Client: Which surface of the target does the binder cover?

Consultant: The site lies on subunit 2 of molybdopterin converting factor from Actinomycetaceae. It spans strands bearing tryptophans, neighbouring helices and loops containing prolines, with charged side chains among them. Every structure and outcome here is a computed prediction, and none is a laboratory measurement.

Client: The target sequence is MIFDVKITEKPLADPSSSPGIADIPATSGARVVFNGCVRNHDGGQGVTHLIYSAHPEAEKFLIKAVRDAIQFSLPEGEGALSSEVAGDNAESLDAVFVRHRIGRLEIGETALLVVVDAPHRAAAFKVSTEIVDQIKAQVPIWKDQYFSDGSNHWSNCP

The starting minibinder, 66 residues long, is MVEIGEYKLNEYVFYAIKFKGEKFYGIVEKDEPLDKVKLKMKPPNDKVKEYYDELLKELKKFVKEN

A model of the two together, with the target as the first chain:
Amino acid sequence: MIFDVKITEKPLADPSSSPGIADIPATSGARVVFNGCVRNHDGGQGVTHLIYSAHPEAEKFLIKAVRDAIQFSLPEGEGALSSEVAGDNAESLDAVFVRHRIGRLEIGETALLVVVDAPHRAAAFKVSTEIVDQIKAQVPIWKDQYFSDGSNHWSNCP
Amino acid sequence: MVEIGEYKLNEYVFYAIKFKGEKFYGIVEKDEPLDKVKLKMKPPNDKVKEYYDELLKELKKFVKEN
Repeated sequence: MIFDVKITEKPLADPSSSPGIADIPATSGARVVFNGCVRNHDGGQGVTHLIYSAHPEAEKFLIKAVRDAIQFSLPEGEGALSSEVAGDNAESLDAVFVRHRIGRLEIGETALLVVVDAPHRAAAFKVSTEIVDQIKAQVPIWKDQYFSDGSNHWSNCP
Repeated sequence: MVEIGEYKLNEYVFYAIKFKGEKFYGIVEKDEPLDKVKLKMKPPNDKVKEYYDELLKELKKFVKEN
């Protein structure tokens, strides 16, 4: 299984143009892609941009959150990291690729990219959903939203 | 001027601190006194050591008021 989970300051590219994940594994029948994007509004106010800041250890917690999400989503004793049993069953994974962007993001830019490849769609959807939920709950990243009136607001991710 | 973001996560509390134009980051266990907070910069910088007492004072004030 491919497992590639990082925090980056670089703009997040479409998976189809990203080295290492452009090609879906030949064993995969499903790819789920989640893009968490900067919205133009929050709480009834216009947003101009935002700045993500991450604790220096945040990548460690990002990796843990993704591993916990996989373990939670798959049957006991058949986790995605089990090489023998996780093969071609309905609850196995072929790849997990996660990027959380930090720094200044403009409206419409991707802040969180999650790609899950699996033999079958049920695992791909289940795992991708849980990954997004765990990241939002478990990773020390702050969002500083800037509004059209010139004000700003610190908040926890998301 | 100081701005502080707090993020509570399971047994930890994380901090992001804007102070004197720089960003500092903190981590402490919920059951520990704030005096045990570990402060860092990225990249590592001697300003953490230089400003530690001031940063801790500002953190204690923040926690008391919130």

What happens on changing binder glycine 5 to phenylalanine?

Consultant: Gly5 is in the first strand. The starting design has no reliable placement on the target, so none of its contacts can be assigned. Predicted binding is about the same, and the added ring leaves the placement uncertain. The start remains the parent, meaning the best design so far, on which each mutant is built.

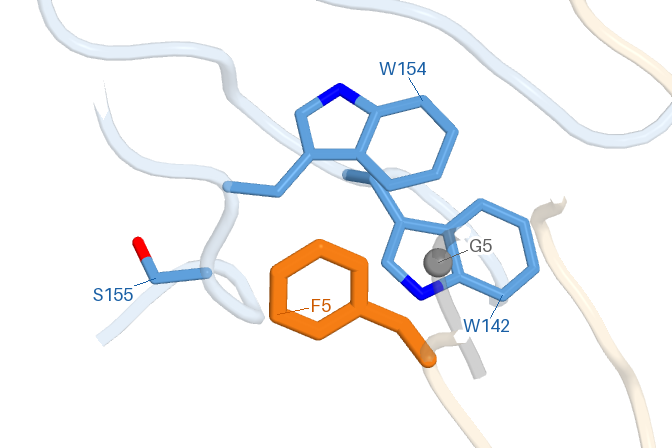
Binder glycine 5 to phenylalanine, with the old residue gray, the new one orange, and target Trp142, Trp154 and Ser155 blue. Throughout, dashed lines are the polar contacts of just the one model drawn; the discussion ignores those that don't recur across predictions.

Client: And glycine 26 to leucine?

Consultant: Binder Gly26 is in the third strand. This mutant comes out behind in the prediction, with no dependable pose to explain why.

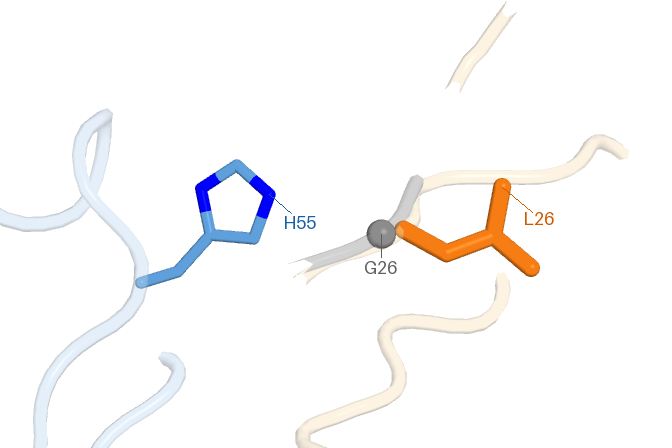
Glycine 26 to leucine, shown with target His55.

Client: What about lysine 40 to alanine?

Consultant: This removes a long, positive side chain from the binder's fourth strand. Predicted binding is weaker. The placement stays unresolved, so no particular lost contact can be blamed.

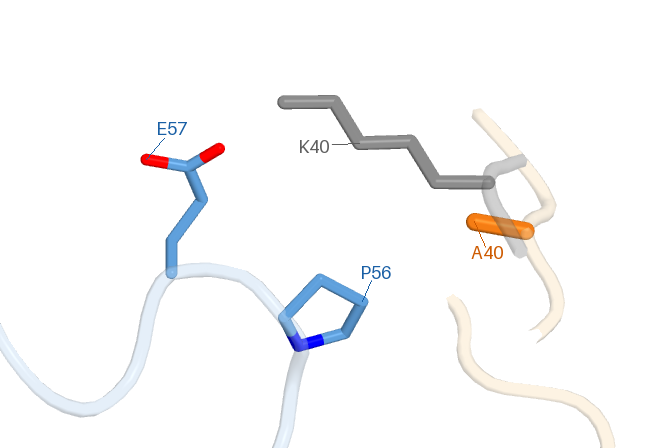
Lysine 40 to alanine, with target Pro56 and Glu57.

Client: How does glycine 26 to asparagine fare?

Consultant: Putting a polar amide at that third-strand position is predicted to impair binding, again without a trustworthy pose. Since leucine also falls behind, the binder's fold may have little room for a side chain there.

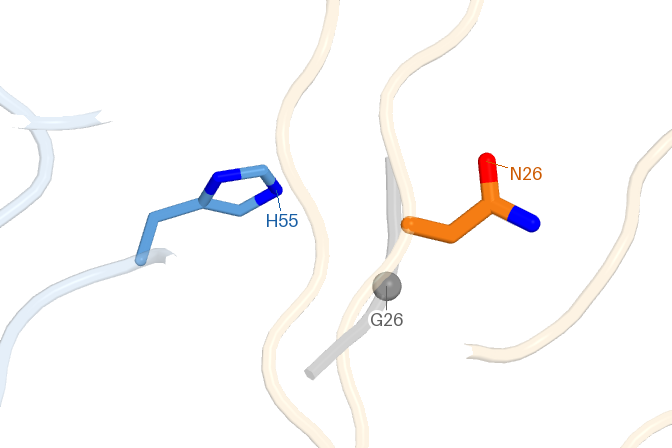
Glycine 26 to asparagine, with target His55.

Client: And tyrosine 25 to threonine?

Consultant: A large ring in the binder's third strand gives way to a short, branched side chain. Predicted binding is weaker, and the contacts remain unknown.

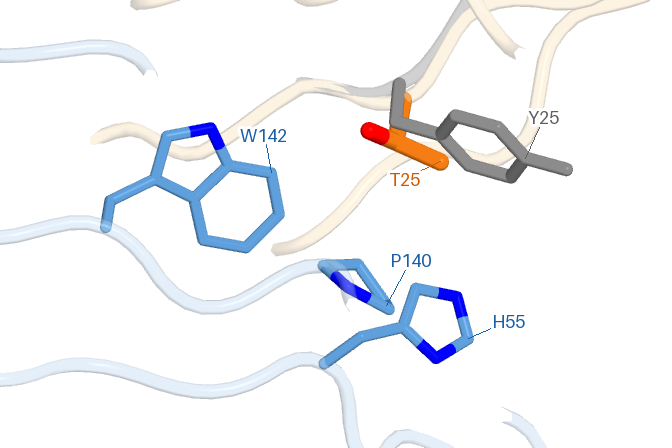
Tyrosine 25 to threonine, with the old binder laid onto the new pose beside target His55, Pro140 and Trp142.

Client: What of tyrosine 25 to methionine?

Consultant: Here the ring is exchanged for a flexible, nonpolar chain. The mutant comes out behind in the prediction, still without a settled position. Both replacements remove an aromatic ring, which suggests that the ring matters to the fold or the interface.

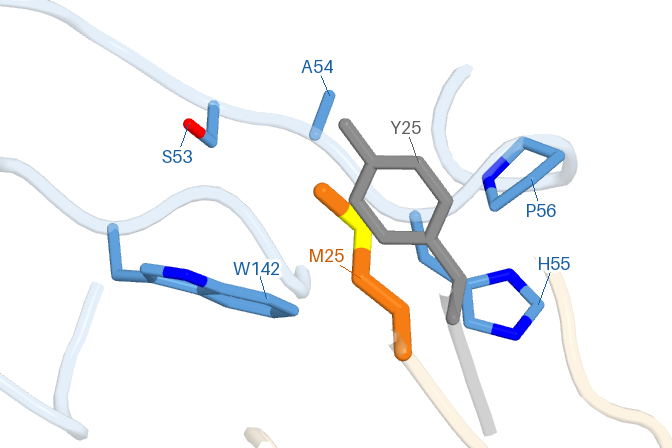
Tyrosine 25 to methionine, with target Ala54, His55, Pro56 and Trp142.

Client: And phenylalanine 14 to histidine?

Consultant: This puts a smaller, more polar ring in the binder's second strand. It is predicted to impair binding. Lost hydrophobic surface is a possible cause, though no reliable pose supports that. The parent is still the starting design.

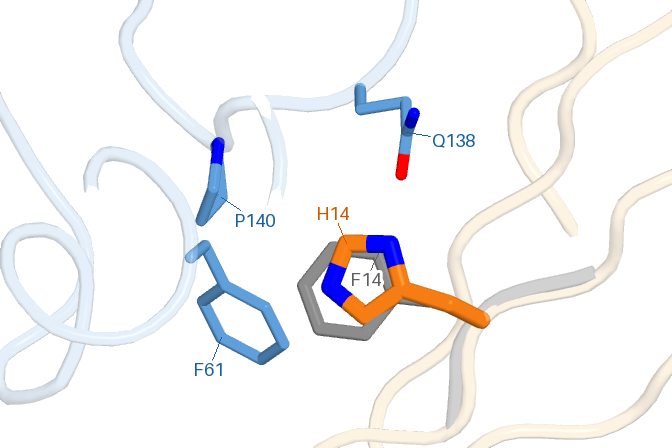
Phenylalanine 14 to histidine, with the old binder laid onto the new pose beside target Phe61, Gln138 and Pro140.

Client: What about leucine 9 to serine?

Consultant: Leu9 sits in the loop between the binder's first two strands, with no assignable partners. Predicted binding is far stronger, and this mutant becomes the parent. The binder now has a credible pose, yet Ser9 only grazes target Ala137 and Gln138, too little to explain the gain. A small polar residue may suit the turn better, or remove bulk that obstructs docking.

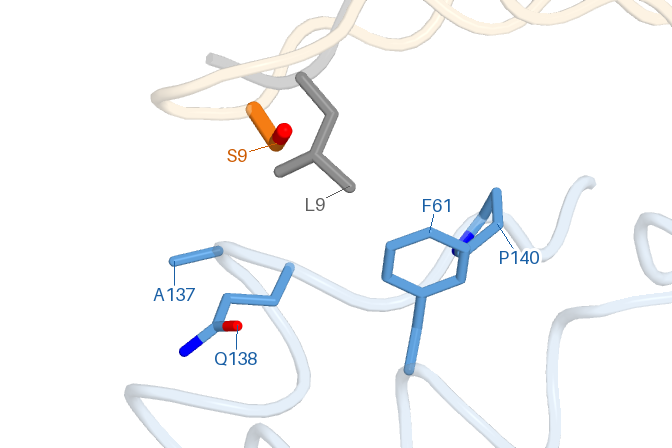
Leucine 9 to serine, with target Phe61, Ala137, Gln138 and Pro140.

Client: How does tyrosine 12 to leucine fare?

Consultant: Binder Tyr12, in the second strand, rests against target Phe61. The mutant comes out far behind in the prediction. Leucine still meets Phe61, but the backbone hydrogen bond between binder Gly5 and target Trp142 disappears. Perhaps the branched side chain fits awkwardly against the ring and shifts the neighbouring strand.

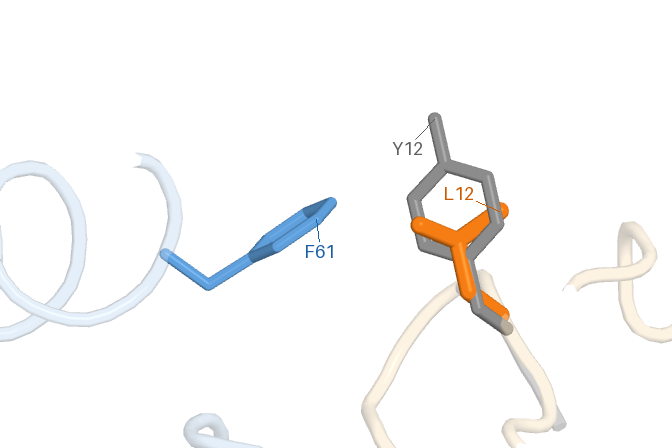
Tyrosine 12 to leucine, with target Phe61.

Client: And glycine 5 to leucine?

Consultant: In the parent, Gly5 offers just that backbone hydrogen bond to target Trp142. The substitution is predicted to improve binding and is carried forward. In place of the bond, Leu5 nestles against target Trp142, Trp154 and Ser155. Binder Tyr7 gains contact with target Asn156, while binder Phe14 leaves target His55 and binder Lys23 loses its hydrogen bond to target Ser53. Covering the tryptophans with a nonpolar side chain probably outweighs those losses. The earlier phenylalanine belongs to a binder with no settled pose, so it is not a fair comparison.

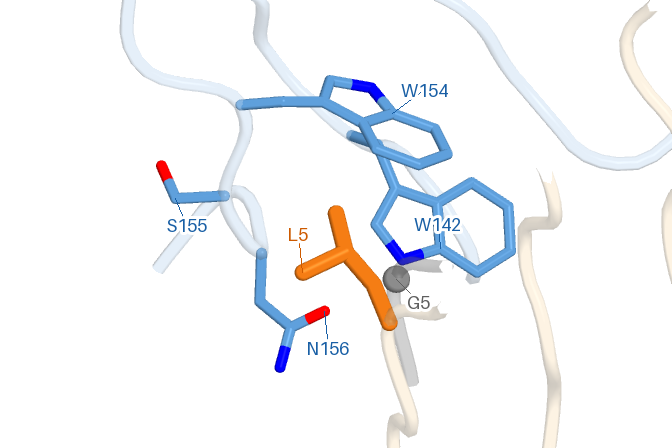
Glycine 5 to leucine, with target Trp142, Trp154, Ser155 and Asn156.

Client: What happens with tyrosine 7 to asparagine?

Consultant: Binder Tyr7, in the first strand, hydrogen bonds to the target backbone at Lys136, Ala137, Gln138 and Val139, and lies against Gln138, Val139, Pro140 and Asn156. Predicted binding is essentially unchanged, so the parent stays. Asn7 merely brushes the target from Val139 to Trp142 and at Asn156. The tyrosine's contacts apparently bring little net benefit.

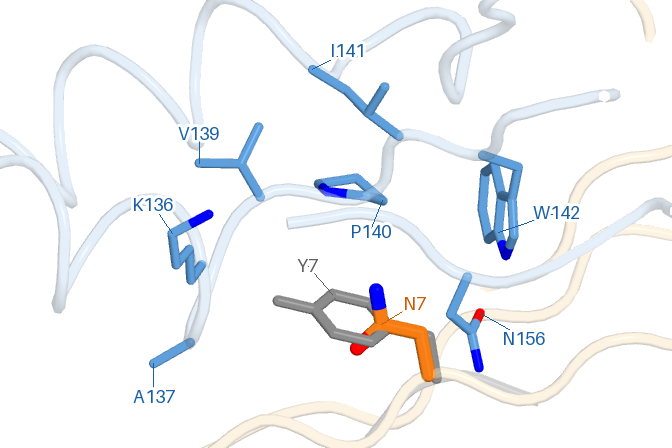
Tyrosine 7 to asparagine, with target Val139, Pro140, Trp142 and Asn156.

Client: And tyrosine 12 to methionine?

Consultant: Binder Tyr12 still leans on target Phe61. The mutant comes out level in the prediction and is not kept. Met12 preserves that contact, and binder Ile27 gains one with target His55. An unbranched, flexible chain may adapt to Phe61 where leucine cannot.

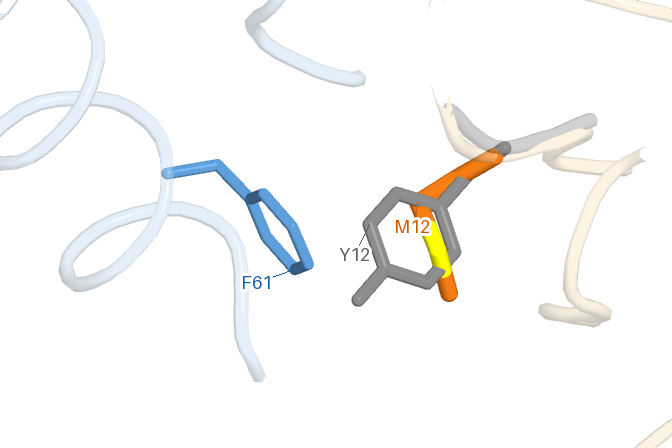
Tyrosine 12 to methionine, with target Phe61.

Client: What about tyrosine 7 to phenylalanine?

Consultant: This removes the hydroxyl from binder Tyr7, which bonds to the target backbone from Lys136 to Val139. Predicted binding is stronger, making this the new parent. Phe7 lies against target Ala137, Gln138, Val139 and Pro140, without the hydrogen bonds or the Asn156 contact. Burying a hydroxyl means stripping away its water, and those bonds may not repay the cost. That would also fit asparagine's neutral result, since it gives up the useful ring along with the costly hydroxyl.

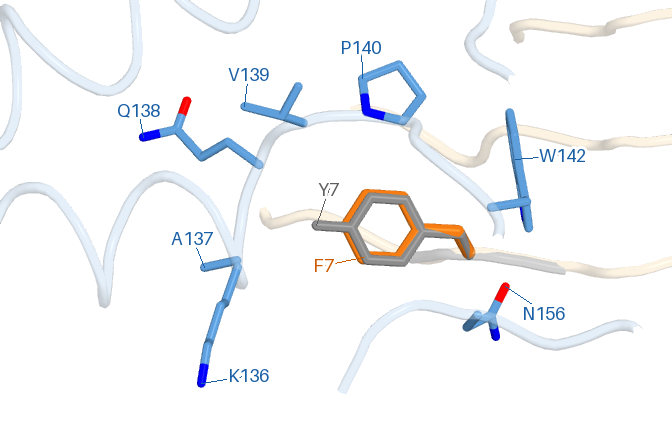
Tyrosine 7 to phenylalanine, with target Lys136, Ala137, Gln138, Val139 and Pro140.

Client: How does tyrosine 15 to arginine fare?

Consultant: Binder Tyr15, in the second strand, makes only glancing contact with target Trp142. Predicted binding is far weaker. Arginine touches Trp142 just as lightly, while binder Lys40 loses its packing against target Pro56 and binder Ile27 reaches target His55. These shifts hardly explain so large a drop; the tyrosine may instead support the binder's own fold.

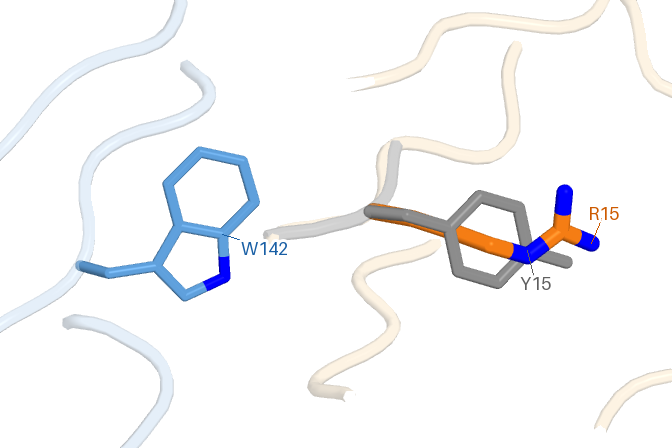
Tyrosine 15 to arginine, with target Trp142.

Client: And glutamate 11 to aspartate?

Consultant: Glu11, in a binder loop, forms a salt bridge with target Lys64. Predicted binding holds steady, and the parent is retained. The shorter aspartate scarcely reaches Lys64, so the bridge seems to contribute little, as is common for charge pairs exposed to water.

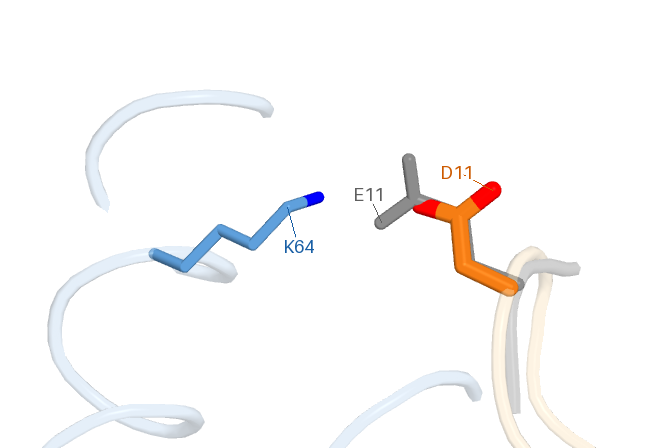
Glutamate 11 to aspartate, with target Lys64.

Client: What of leucine 5 to proline?

Consultant: Binder Leu5 covers target Trp142, Trp154 and Ser155. The substitution is predicted to impair binding severely. Proline keeps those partners and adds a backbone hydrogen bond to Trp142. Binder Phe7 gains target Trp142 and Asn156, and binder Phe14 gains target His55, but packing is lost between binder Glu3 and target Trp154 and between binder Lys40 and target Pro56. Proline restricts the backbone and lacks an amide hydrogen, so it probably distorts the first strand.

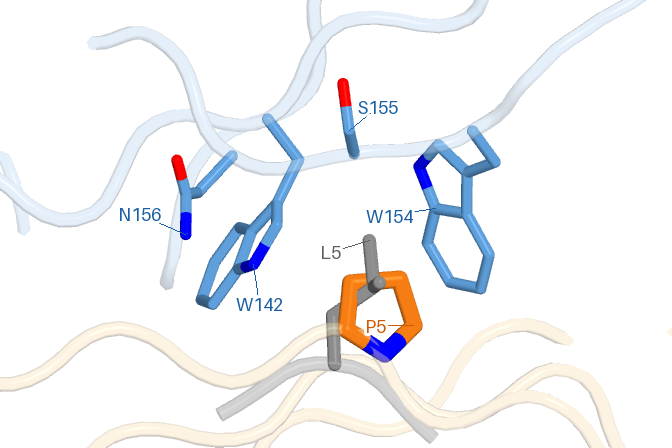
Leucine 5 to proline, with target Trp142, Trp154, Ser155 and Asn156.

Client: And leucine 5 to glutamate?

Consultant: The starting point is again Leu5 against the target's tryptophans and Ser155. This mutant comes out behind in the prediction. Glutamate touches the same residues; binder Phe7 gains target Trp142, binder Phe14 gains target His55, and binder Lys40 slips off target Pro56. A charged group is likely a poorer cover for these aromatic rings than leucine.

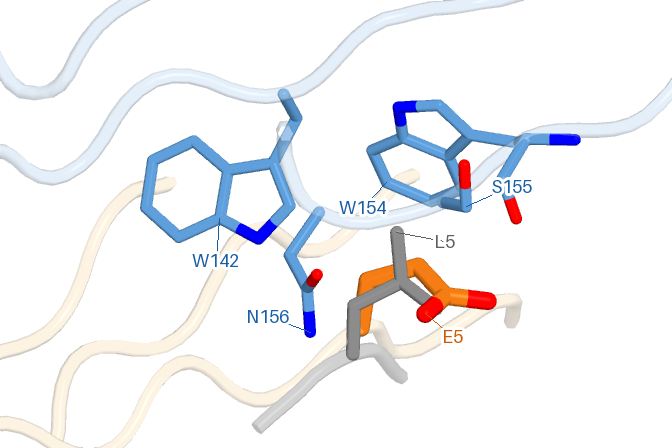
Leucine 5 to glutamate, with target Trp142, Trp154, Ser155 and Asn156.

Client: What about glutamate 3 to aspartate?

Consultant: Binder Glu3, in the first strand, lies against target Trp154. Predicted binding is about the same, so the parent stands. Aspartate maintains the contact, suggesting that the extra length is unnecessary.

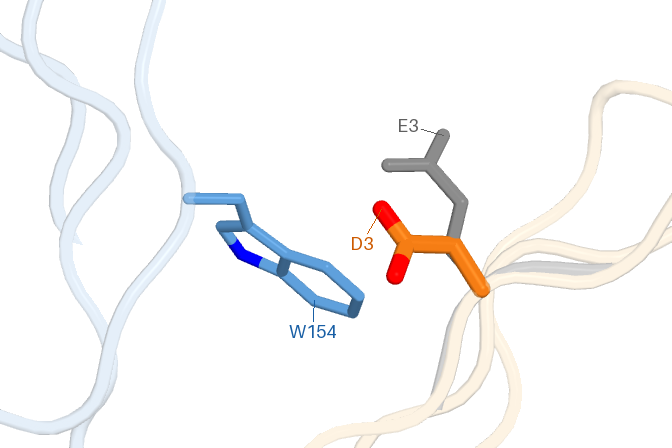
Glutamate 3 to aspartate, with target Trp154.

Client: Which design is best overall?

Consultant: The one combining leucine 9 to serine, glycine 5 to leucine and tyrosine 7 to phenylalanine. Its predicted binding is far stronger than the start's, and its interface is modelled with confidence. Its sequence is MVEILEFKSNEYVFYAIKFKGEKFYGIVEKDEPLDKVKLKMKPPNDKVKEYYDELLKELKKFVKEN

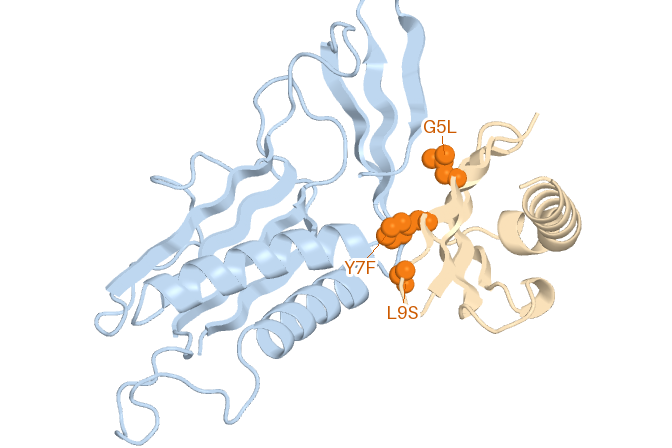
The whole final complex, with the target pale blue, the binder pale orange and the side chains that differ from the start as orange spheres.

Client: So what does this target want from a binder?

Consultant: The predictions favor strands that lay nonpolar side chains over the target's rings. Binder position 5 suits leucine against target Trp142 and Trp154, and position 7 suits phenylalanine against target Ala137 through Pro140. Position 12 accepts tyrosine or methionine on target Phe61. In the loop, a small, polar serine at position 9 brings the largest predicted gain despite little direct contact.

Elsewhere in the model, binder Phe14 meets target Phe61, Pro140 and Trp142, and binder Tyr25 covers target Ala54 through Pro56 and Trp142. Binder Lys40 rests on target Pro56 and pairs with Glu57. The predictions favor keeping these rings and the lysine, though that evidence comes from mutants without reliable poses. Binder Ala16 against the target's tryptophans, Ile27 against target Phe61 and Lys18 paired with target Asp144 also line the interface, but no substitution probes them.

The predictions disfavor proline or glutamate at binder position 5, leucine at 9 or 12, arginine at 15, and leucine or asparagine in place of Gly26. They favor well-fitted nonpolar packing over extra polar bonds at position 7, and are indifferent to shortening the acidic side chains at positions 3 and 11.